# Side-chain recognition between a minibinder and a CENP-V/GFA domain-containing protein

The binding site on this CENP-V/GFA domain-containing protein poses a problem of mixed chemistry. It is built largely from loops, which display acidic and basic side chains alongside aromatic rings and exposed backbone. A binder must cover the nonpolar surfaces while compensating the polar groups for the water they lose.

The target sequence is: MAPQGVAFPIEGGCDCGEVRYAMMTEPMIVHCCHCRWCQRETGASFALNAMIETDRLKLLKKEPEWITVPSESGAGQSIARCPRCKIAVWSVYLNNTTNVKERIRIVRVGTLDNPDVLPPNAHIWASEKQPWIILSDKVPIYQDERYNAEDVWSKESLERRRGAEASEGATQQHLPNQTH

The starting design, a minibinder of 94 residues, is: GELLSVDELYEQFKALSKDPSAQKVALAILFQLYNIKKANGGTLTAEEAKAIVDKALEKNPRLPPEEAAKIKKFLLDNASKIDPEKQKYPIFGQ

Folding the sequences together gives this model.
């Protein structure tokens, strides 16, 4: 899936200018997530999330700080925030394999210099959407996070995801280092 | 003992609990168990499953105790049934 008419790289950052980044290619997928956890964590009505491989997301200036917050699975999310103004630029879902955690970043589209270039490919968790928000039916709307990826993701994006999940050089992760 | 998808197991849990918060937490834990089982080459021990479930419930203190108990019992009784190869969509846990 590709944003039409968008020339990459595209840039974004925090409010104060200390954290700057570039997305070197289109993301694999853009989700508008309406879940209540996303609403609370962002303080907004939804989170617009672009999934991209880590090696396609270039840090241009200061490193963000990482803050781990609880999530409903118990695994949590690690959120990258500007150390000065605290604007969150991306996150990592810790409820995933080690490869995905190291190789995938969830960029907050609202921190792009021009966020309009990455509209959602799907709405997820619409069952938790604030009732006054009206969604266009031109974009698939899912009641939770479950959907058939082939209905939304391009073949290229699915291949990119499989590449990020590959076990080459990955450290296999077990539950806490207890064997019993 | 036939293996079941996360979706099939989630539908079974929804028959046991009508609490939307409990349903959402159960689904999140089901995906975590699936991800771990898949990463381990199809293996998920009872000890691993218990550790995951206990940690998740600890991080969800606002669940009513009776709903947390339903989640724990259901997931521990059914973790071995998770099919690590029967998934129709990408898993993006929270």
């Amino acid at each position: 899936m590709a944003p039409q008419g968008v020339a990459f790289p595209i840039e974004g950052g925090c409010d104060c200018g200390e954290v700057r980044y570039a997305m070197m290619t289109e993301p694999m997928i853009v989700h508008c997530c309406h879940c209540r956890w996303c609403q609370r964590e962002t303080g907004a009505s939804f989170a617009l999330n672009a999934m991209i491989e880590t090696d396609r997301l270039k840090l241009l200036k200061k490193e963000p700080e990482w803050i781990t917050v609880p999530s409903e699975s118990g695994a949590g999310q690690s959120i990258a925030r500007c150390p000065r103004c605290k604007i969150a630029v991306w996150s990592v879902y810790l409820n995933n394999t080690t490869n995905v955690k190291e190789r995938i970043r969830i960029v907050r589209v609202g921190t792009l210099d021009n966020p309009d270039v990455l509209p959602p490919n799907a709405h997820i968790w619409a069952s938790e959407k604030q009732p006054w928000i009206i969604l266009s039916d031109k974009v698939p709307i899912y009641q939770d996070e479950r959907y058939n990826a082939e209905d939304v993701w391009s073949k290229e994006s699915l291949e990119r995801r499989r590449g990020a999940e590959a076990s080459e050089g990955a450290t296999q992760q077990h539950l806490p280092n207890q064997t019993h | 003992g036939e293996l079941l998808s996360v979706d099939e197991l989630y539908e079974q849990f929804k028959a046991l609990s009508k609490d939307p918060s409990a349903q959402k937490v159960a689904l999140a834990i089901l995906f975590q168990l699936y991800n771990i089982k898949k990463a381990n080459g199809g293996t998920l021990t009872a000890e691993e499953a218990k550790a995951i479930v206990d940690k998740a419930l600890e991080k969800n203190p606002r669940l009513p105790p009776e709903e947390a108990a339903k989640i724990k019992k259901f997931l521990l009784d059914n973790a071995s049934k998770i099919d690590p190869e029967k998934q129709k969509y990408p898993i993006f846990g929270q």

Each variant carries one mutation made on the best design so far and is compared with that design. All structures and binding effects described here are predicted by computation, and none is measured.

## Y89Q

Binder Tyr89, in a loop near the C-terminus, lies against target Arg146, Tyr147 and Asn148. Its mutation to glutamine is predicted to be strongly deleterious. The variant has no reliable bound model, but a flexible amide is probably a poor substitute for the broad face of a ring.

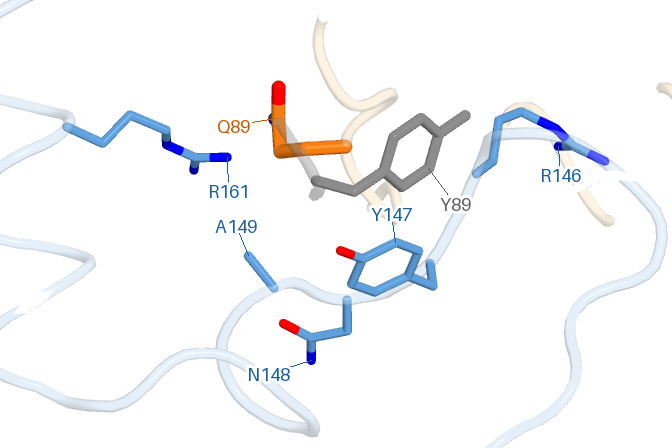
Y89Q near target Arg146, Tyr147, Asn148, Ala149 and Arg161, with the old side chain gray, the new one orange and target residues blue. Each close-up shows one of several predicted models, with close polar atoms joined by dashes; the discussion ignores those that don't recur across predictions.

## Q32H

In helix 2, binder Gln32 rests on target Asn95. Histidine here is predicted to be beneficial, and the mutation is carried forward. His32 keeps that contact, adds packing with target Ser73 and Ala75, and hydrogen-bonds to the Ser73 backbone. A compact polar ring seems suited to bridging these two loops, even though binder Ala56 loses contact with target Ser73, and binder Pro90 with target Trp153.

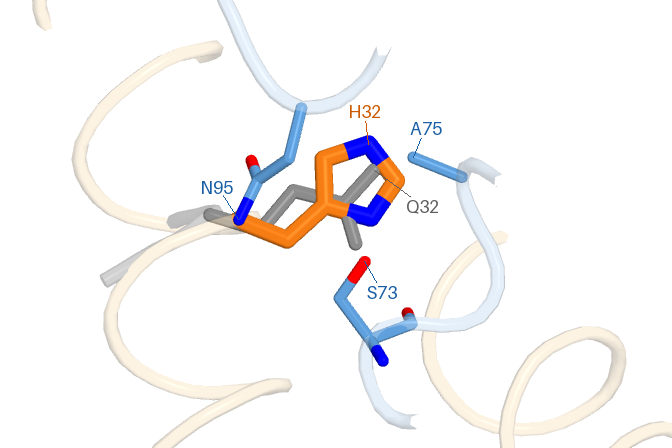
Q32H with target Ser73, Ala75 and Asn95.

## K59S

Binder Lys59, in helix 3, leans on target Pro70 and Gly74. Shortening it to serine is predicted to be beneficial, making this variant the best design so far. Ser59 only grazes target Pro70, Ser71 and Gly74, while binder Arg62 gains packing against target Arg40. The lysine has no salt bridge to the target, so confining its long, charged chain may cost more than its contacts return.

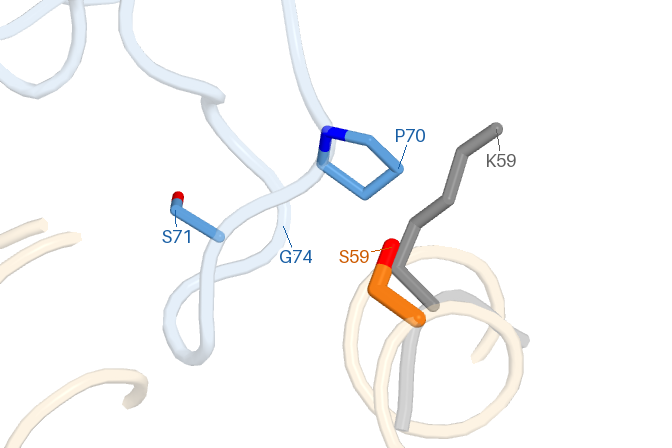
K59S beside target Pro70, Ser71 and Gly74.

## N60G

The binder's loop residue Asn60 contacts target Glu72 and hydrogen-bonds to its backbone. The change to glycine is predicted to be deleterious, so asparagine stays. Gly60 merely brushes target Ser71, and other contacts rearrange: binder Pro61 meets target Glu72, for example, and binder Asn35 loses a hydrogen bond to target Asn95. The new packing probably fails to repay the lost hydrogen bonds and the added loop flexibility.

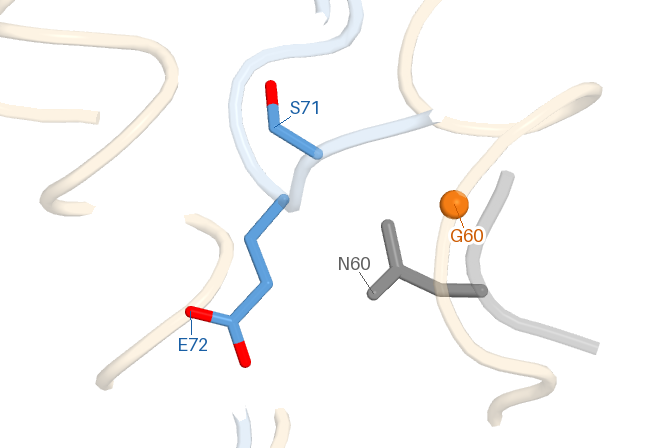
N60G with target Ser71 and Glu72.

## F92V

Valine replaces binder Phe92, a loop residue that sits among target His31, Met51, Tyr147 and Trp153. The mutation is predicted to be neutral and is not kept. Val92 retains His31 and Met51 and trades the other two for target Glu145. A smaller hydrophobic group apparently serves about as well as the ring.

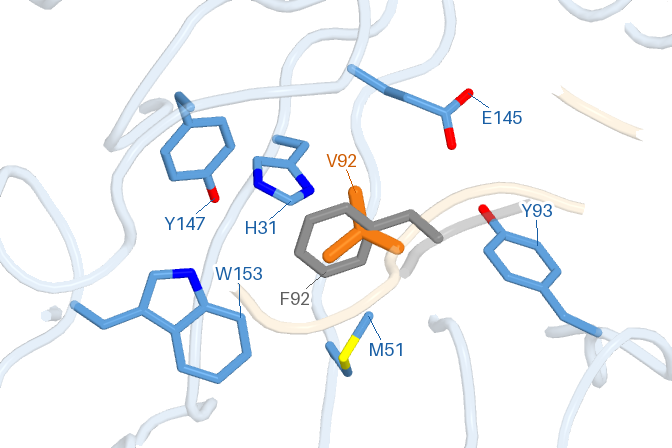
F92V among target His31, Met51, Tyr93, Glu145, Tyr147 and Trp153.

## N35R

From helix 2, binder Asn35 forms hydrogen bonds with target Asn95, including its backbone. Arginine is predicted to be neutral, and the best design so far is unchanged. Arg35 gives up the backbone bond but lies against Asn95 and hydrogen-bonds to both it and target Asn96. This looks like an even exchange of polar interactions.

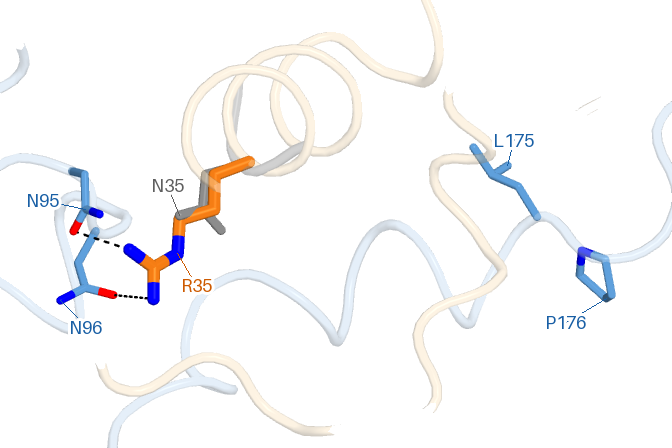
N35R near target Asn95, Asn96, Leu175 and Pro176.

## D7L

Binder Asp7, in helix 1, forms a salt bridge with target Arg146. Leucine in its place is predicted to be strongly deleterious, and the complex can no longer be modelled with confidence. Leucine branches much as aspartate does but offers neither charge nor hydrogen bonding, which points to the lost ion pair as the cause.

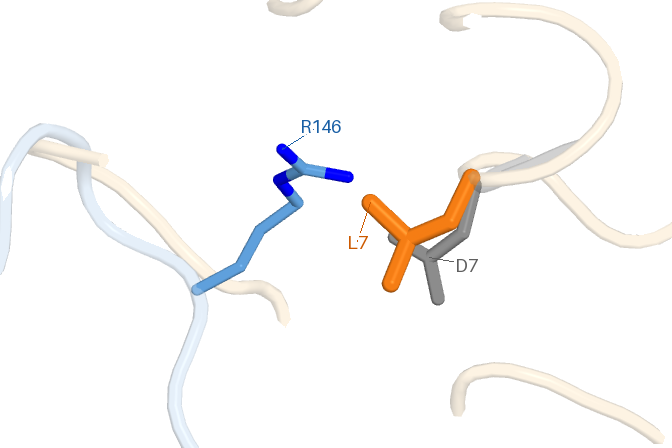
D7L laid onto the earlier design's pose, beside target Arg146.

## L27E

Binder Leu27 extends from helix 2 to meet target Trp125 and Arg146. Introducing glutamate is predicted to be strongly deleterious, with no dependable bound arrangement. Although a nearby arginine might seem to invite an acid, the carboxylate would probably have to shed water against the tryptophan ring, close to the like charge of target Glu145.

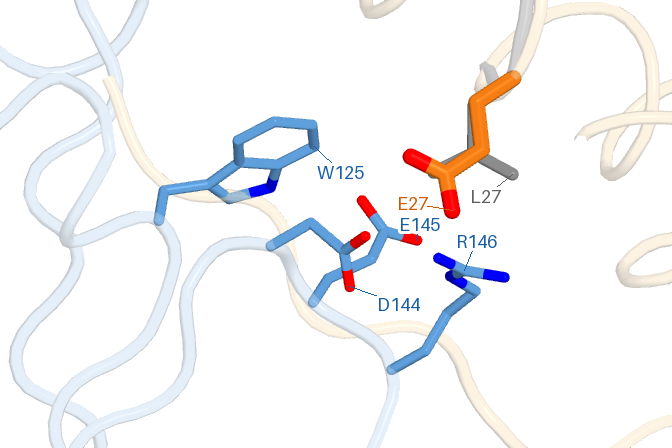
L27E superimposed on the earlier design's pose, with target Trp125, Asp144, Glu145 and Arg146.

## K24N

Binder Lys24, in helix 2, runs along target Cys35, Glu72, Trp125 and Glu128, forming salt bridges with both glutamates. Mutation to asparagine is predicted to be strongly deleterious and leaves the binder's placement uncertain. A short, neutral amide presumably lacks both the reach to pack here and the charge to pair with the acids.

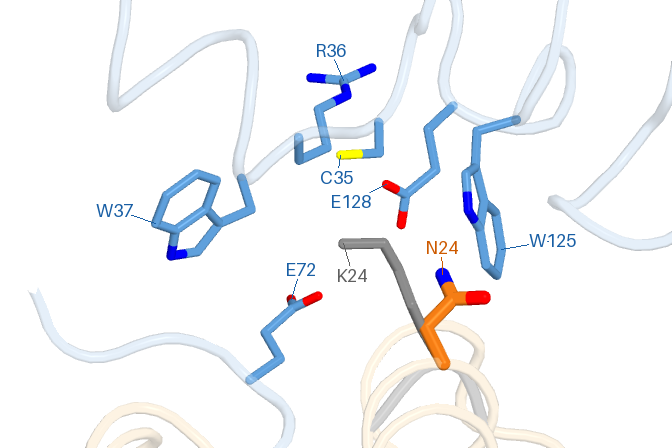
K24N laid onto the earlier design's pose, with target Cys35, Arg36, Trp37, Glu72, Trp125 and Glu128.

## E11W

In the best design so far, binder Glu11 of helix 1 makes only light contact with target Arg146. Tryptophan at this position is predicted to be strongly deleterious, and no trustworthy complex emerges. So slight a contact does not explain the size of the effect. The indole may crowd the arginine, or the negative charge may matter even at a distance.

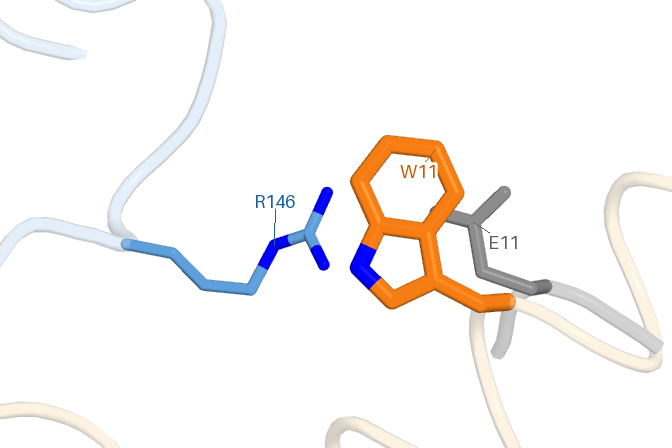
E11W next to target Arg146.

## F31S

Binder Phe31, in helix 2, presses against target Glu145 and Arg146. Replacing the ring with serine is predicted to be beneficial, and the mutation joins Q32H and K59S. Ser31 only skims target Asn95 and Glu145. Elsewhere, binder Phe92 gains a backbone hydrogen bond to target Asn96, while binder Lys24, His32 and Gln94 each lose some packing. A bulky nonpolar ring may suit this charged patch poorly, and its removal may let the binder's C-terminal loop settle.

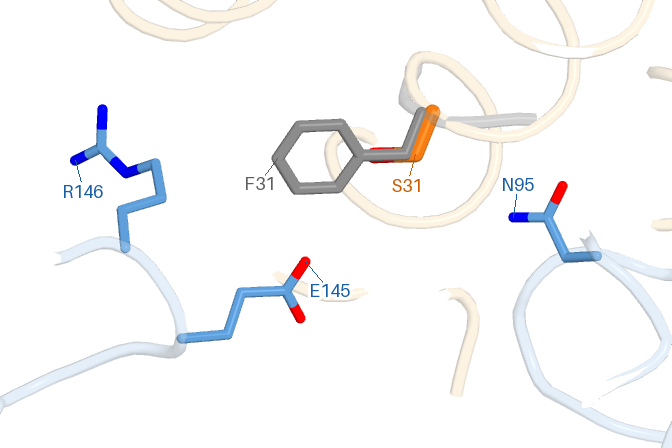
F31S with target Asn95, Glu145 and Arg146.

## K14S

Binder Lys14, in helix 1, places its positive charge near that of target Arg146. The serine variant is predicted to be deleterious and is set aside. Ser14 has no persistent target contact. Binder Arg62 loses its packing against target Arg40, while binder Lys24 and Pro90 gain packing with target Glu72 and Arg161, respectively. Relieving repulsion would be expected to help, and these contacts do not clearly explain the result.

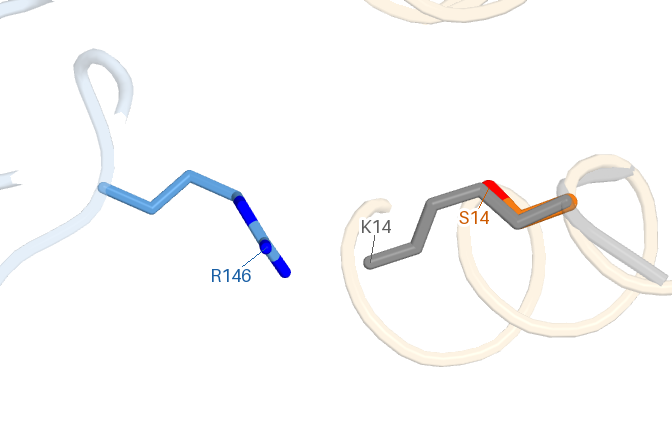
K14S near target Arg146.

## K24H

Binder Lys24 now contacts target Cys35, Trp125 and Glu128 and forms a salt bridge with target Glu72. Substituting histidine is predicted to be deleterious, so lysine remains. His24 touches all of these residues and hydrogen-bonds to both glutamates, but the salt bridge is gone. Taken with K24N, this suggests that a mostly uncharged ring can replace lysine's packing better than a small amide can, while neither replaces its charge.

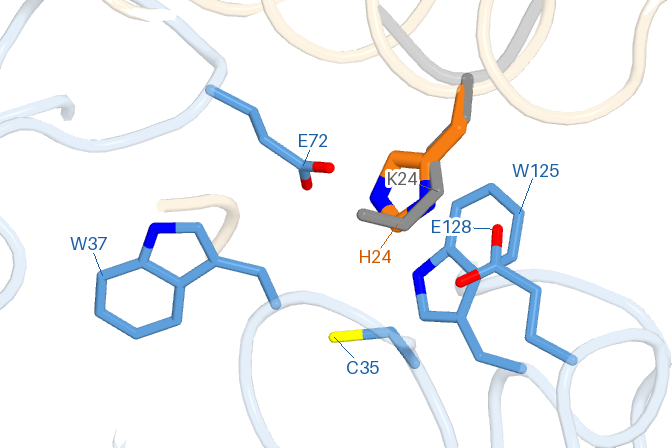
K24H among target Cys35, Trp37, Glu72, Trp125 and Glu128.

## G93L

Binder Gly93, in the C-terminal loop, lightly touches target Tyr93, Asn95 and Asn96. Adding a leucine side chain is predicted to be deleterious, and glycine is retained. Leu93 reaches target Glu145, but binder Phe92 loses its backbone hydrogen bond to target Asn96, and binder Gln94 leaves target Tyr93. Glycine probably permits a loop conformation that positions both neighbours.

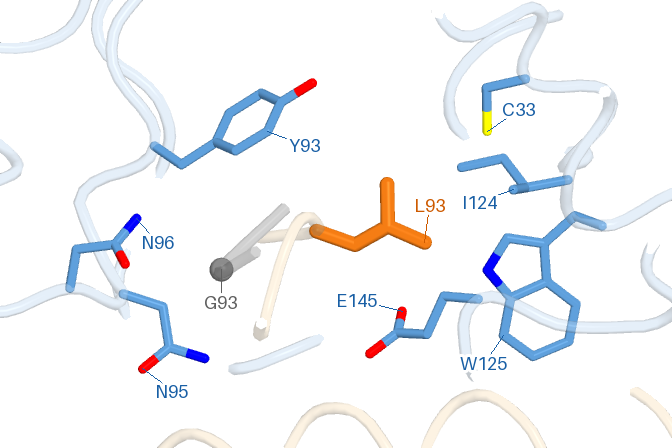
G93L with target Cys33, Tyr93, Asn95, Asn96, Ile124, Trp125 and Glu145.

## D7N

This mutation converts binder Asp7, the salt-bridge partner of target Arg146, to its amide. It is predicted to be strongly deleterious. Asn7 still contacts and hydrogen-bonds to Arg146, while changes elsewhere include the loss of binder Phe92's backbone bond to target Asn96. Since asparagine preserves size and polarity yet fares badly, as leucine does, negative charge is the likely requirement.

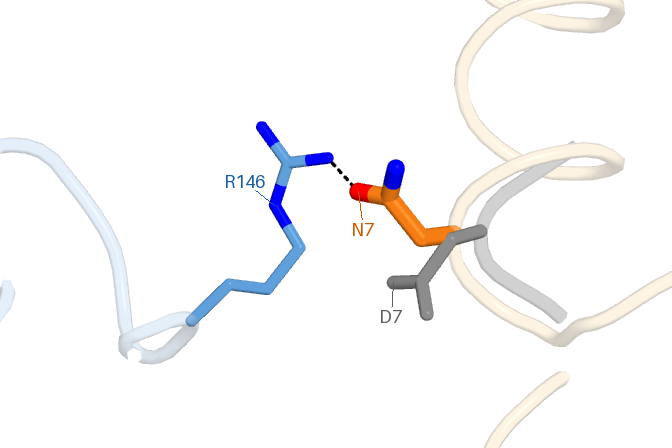
D7N beside target Arg146.

## The design with Q32H, K59S and F31S

The best design overall combines Q32H, K59S and F31S. Together these mutations are predicted to be strongly beneficial relative to the start, and the interface is modelled with confidence.

Its sequence is: GELLSVDELYEQFKALSKDPSAQKVALAILSHLYNIKKANGGTLTAEEAKAIVDKALESNPRLPPEEAAKIKKFLLDNASKIDPEKQKYPIFGQ

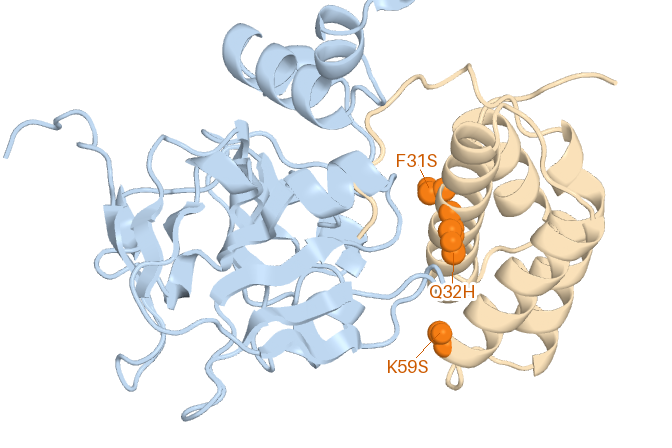
The whole final complex, with the target pale blue, the binder pale orange and the side chains that differ from the start as orange spheres.

## What this target wants from a binder

The predictions favor a binder that surrounds target Arg146 with complementary charge and packing: acids at binder positions 7 and 11, a nonpolar leucine at 27 and an aromatic tyrosine at 89. They also favor a long, positive side chain at binder position 24, lying along target Trp125 and pairing with target Glu72.

Along the target loops bearing Glu72, Ser73 and Asn95, the preference is for hydrogen-bonding partners, supplied by binder His32, Asn60 and either asparagine or arginine at 35. Serine is favored over the larger starting residues at binder positions 31 and 59, while position 92 accepts phenylalanine or valine.

In the binder, the predictions argue against removing the charge at 7 or 24, placing an acid at 27, or adding hydrophobic bulk at 11 or 93. They also favor keeping Lys14 over serine, despite its apparent charge conflict with the target.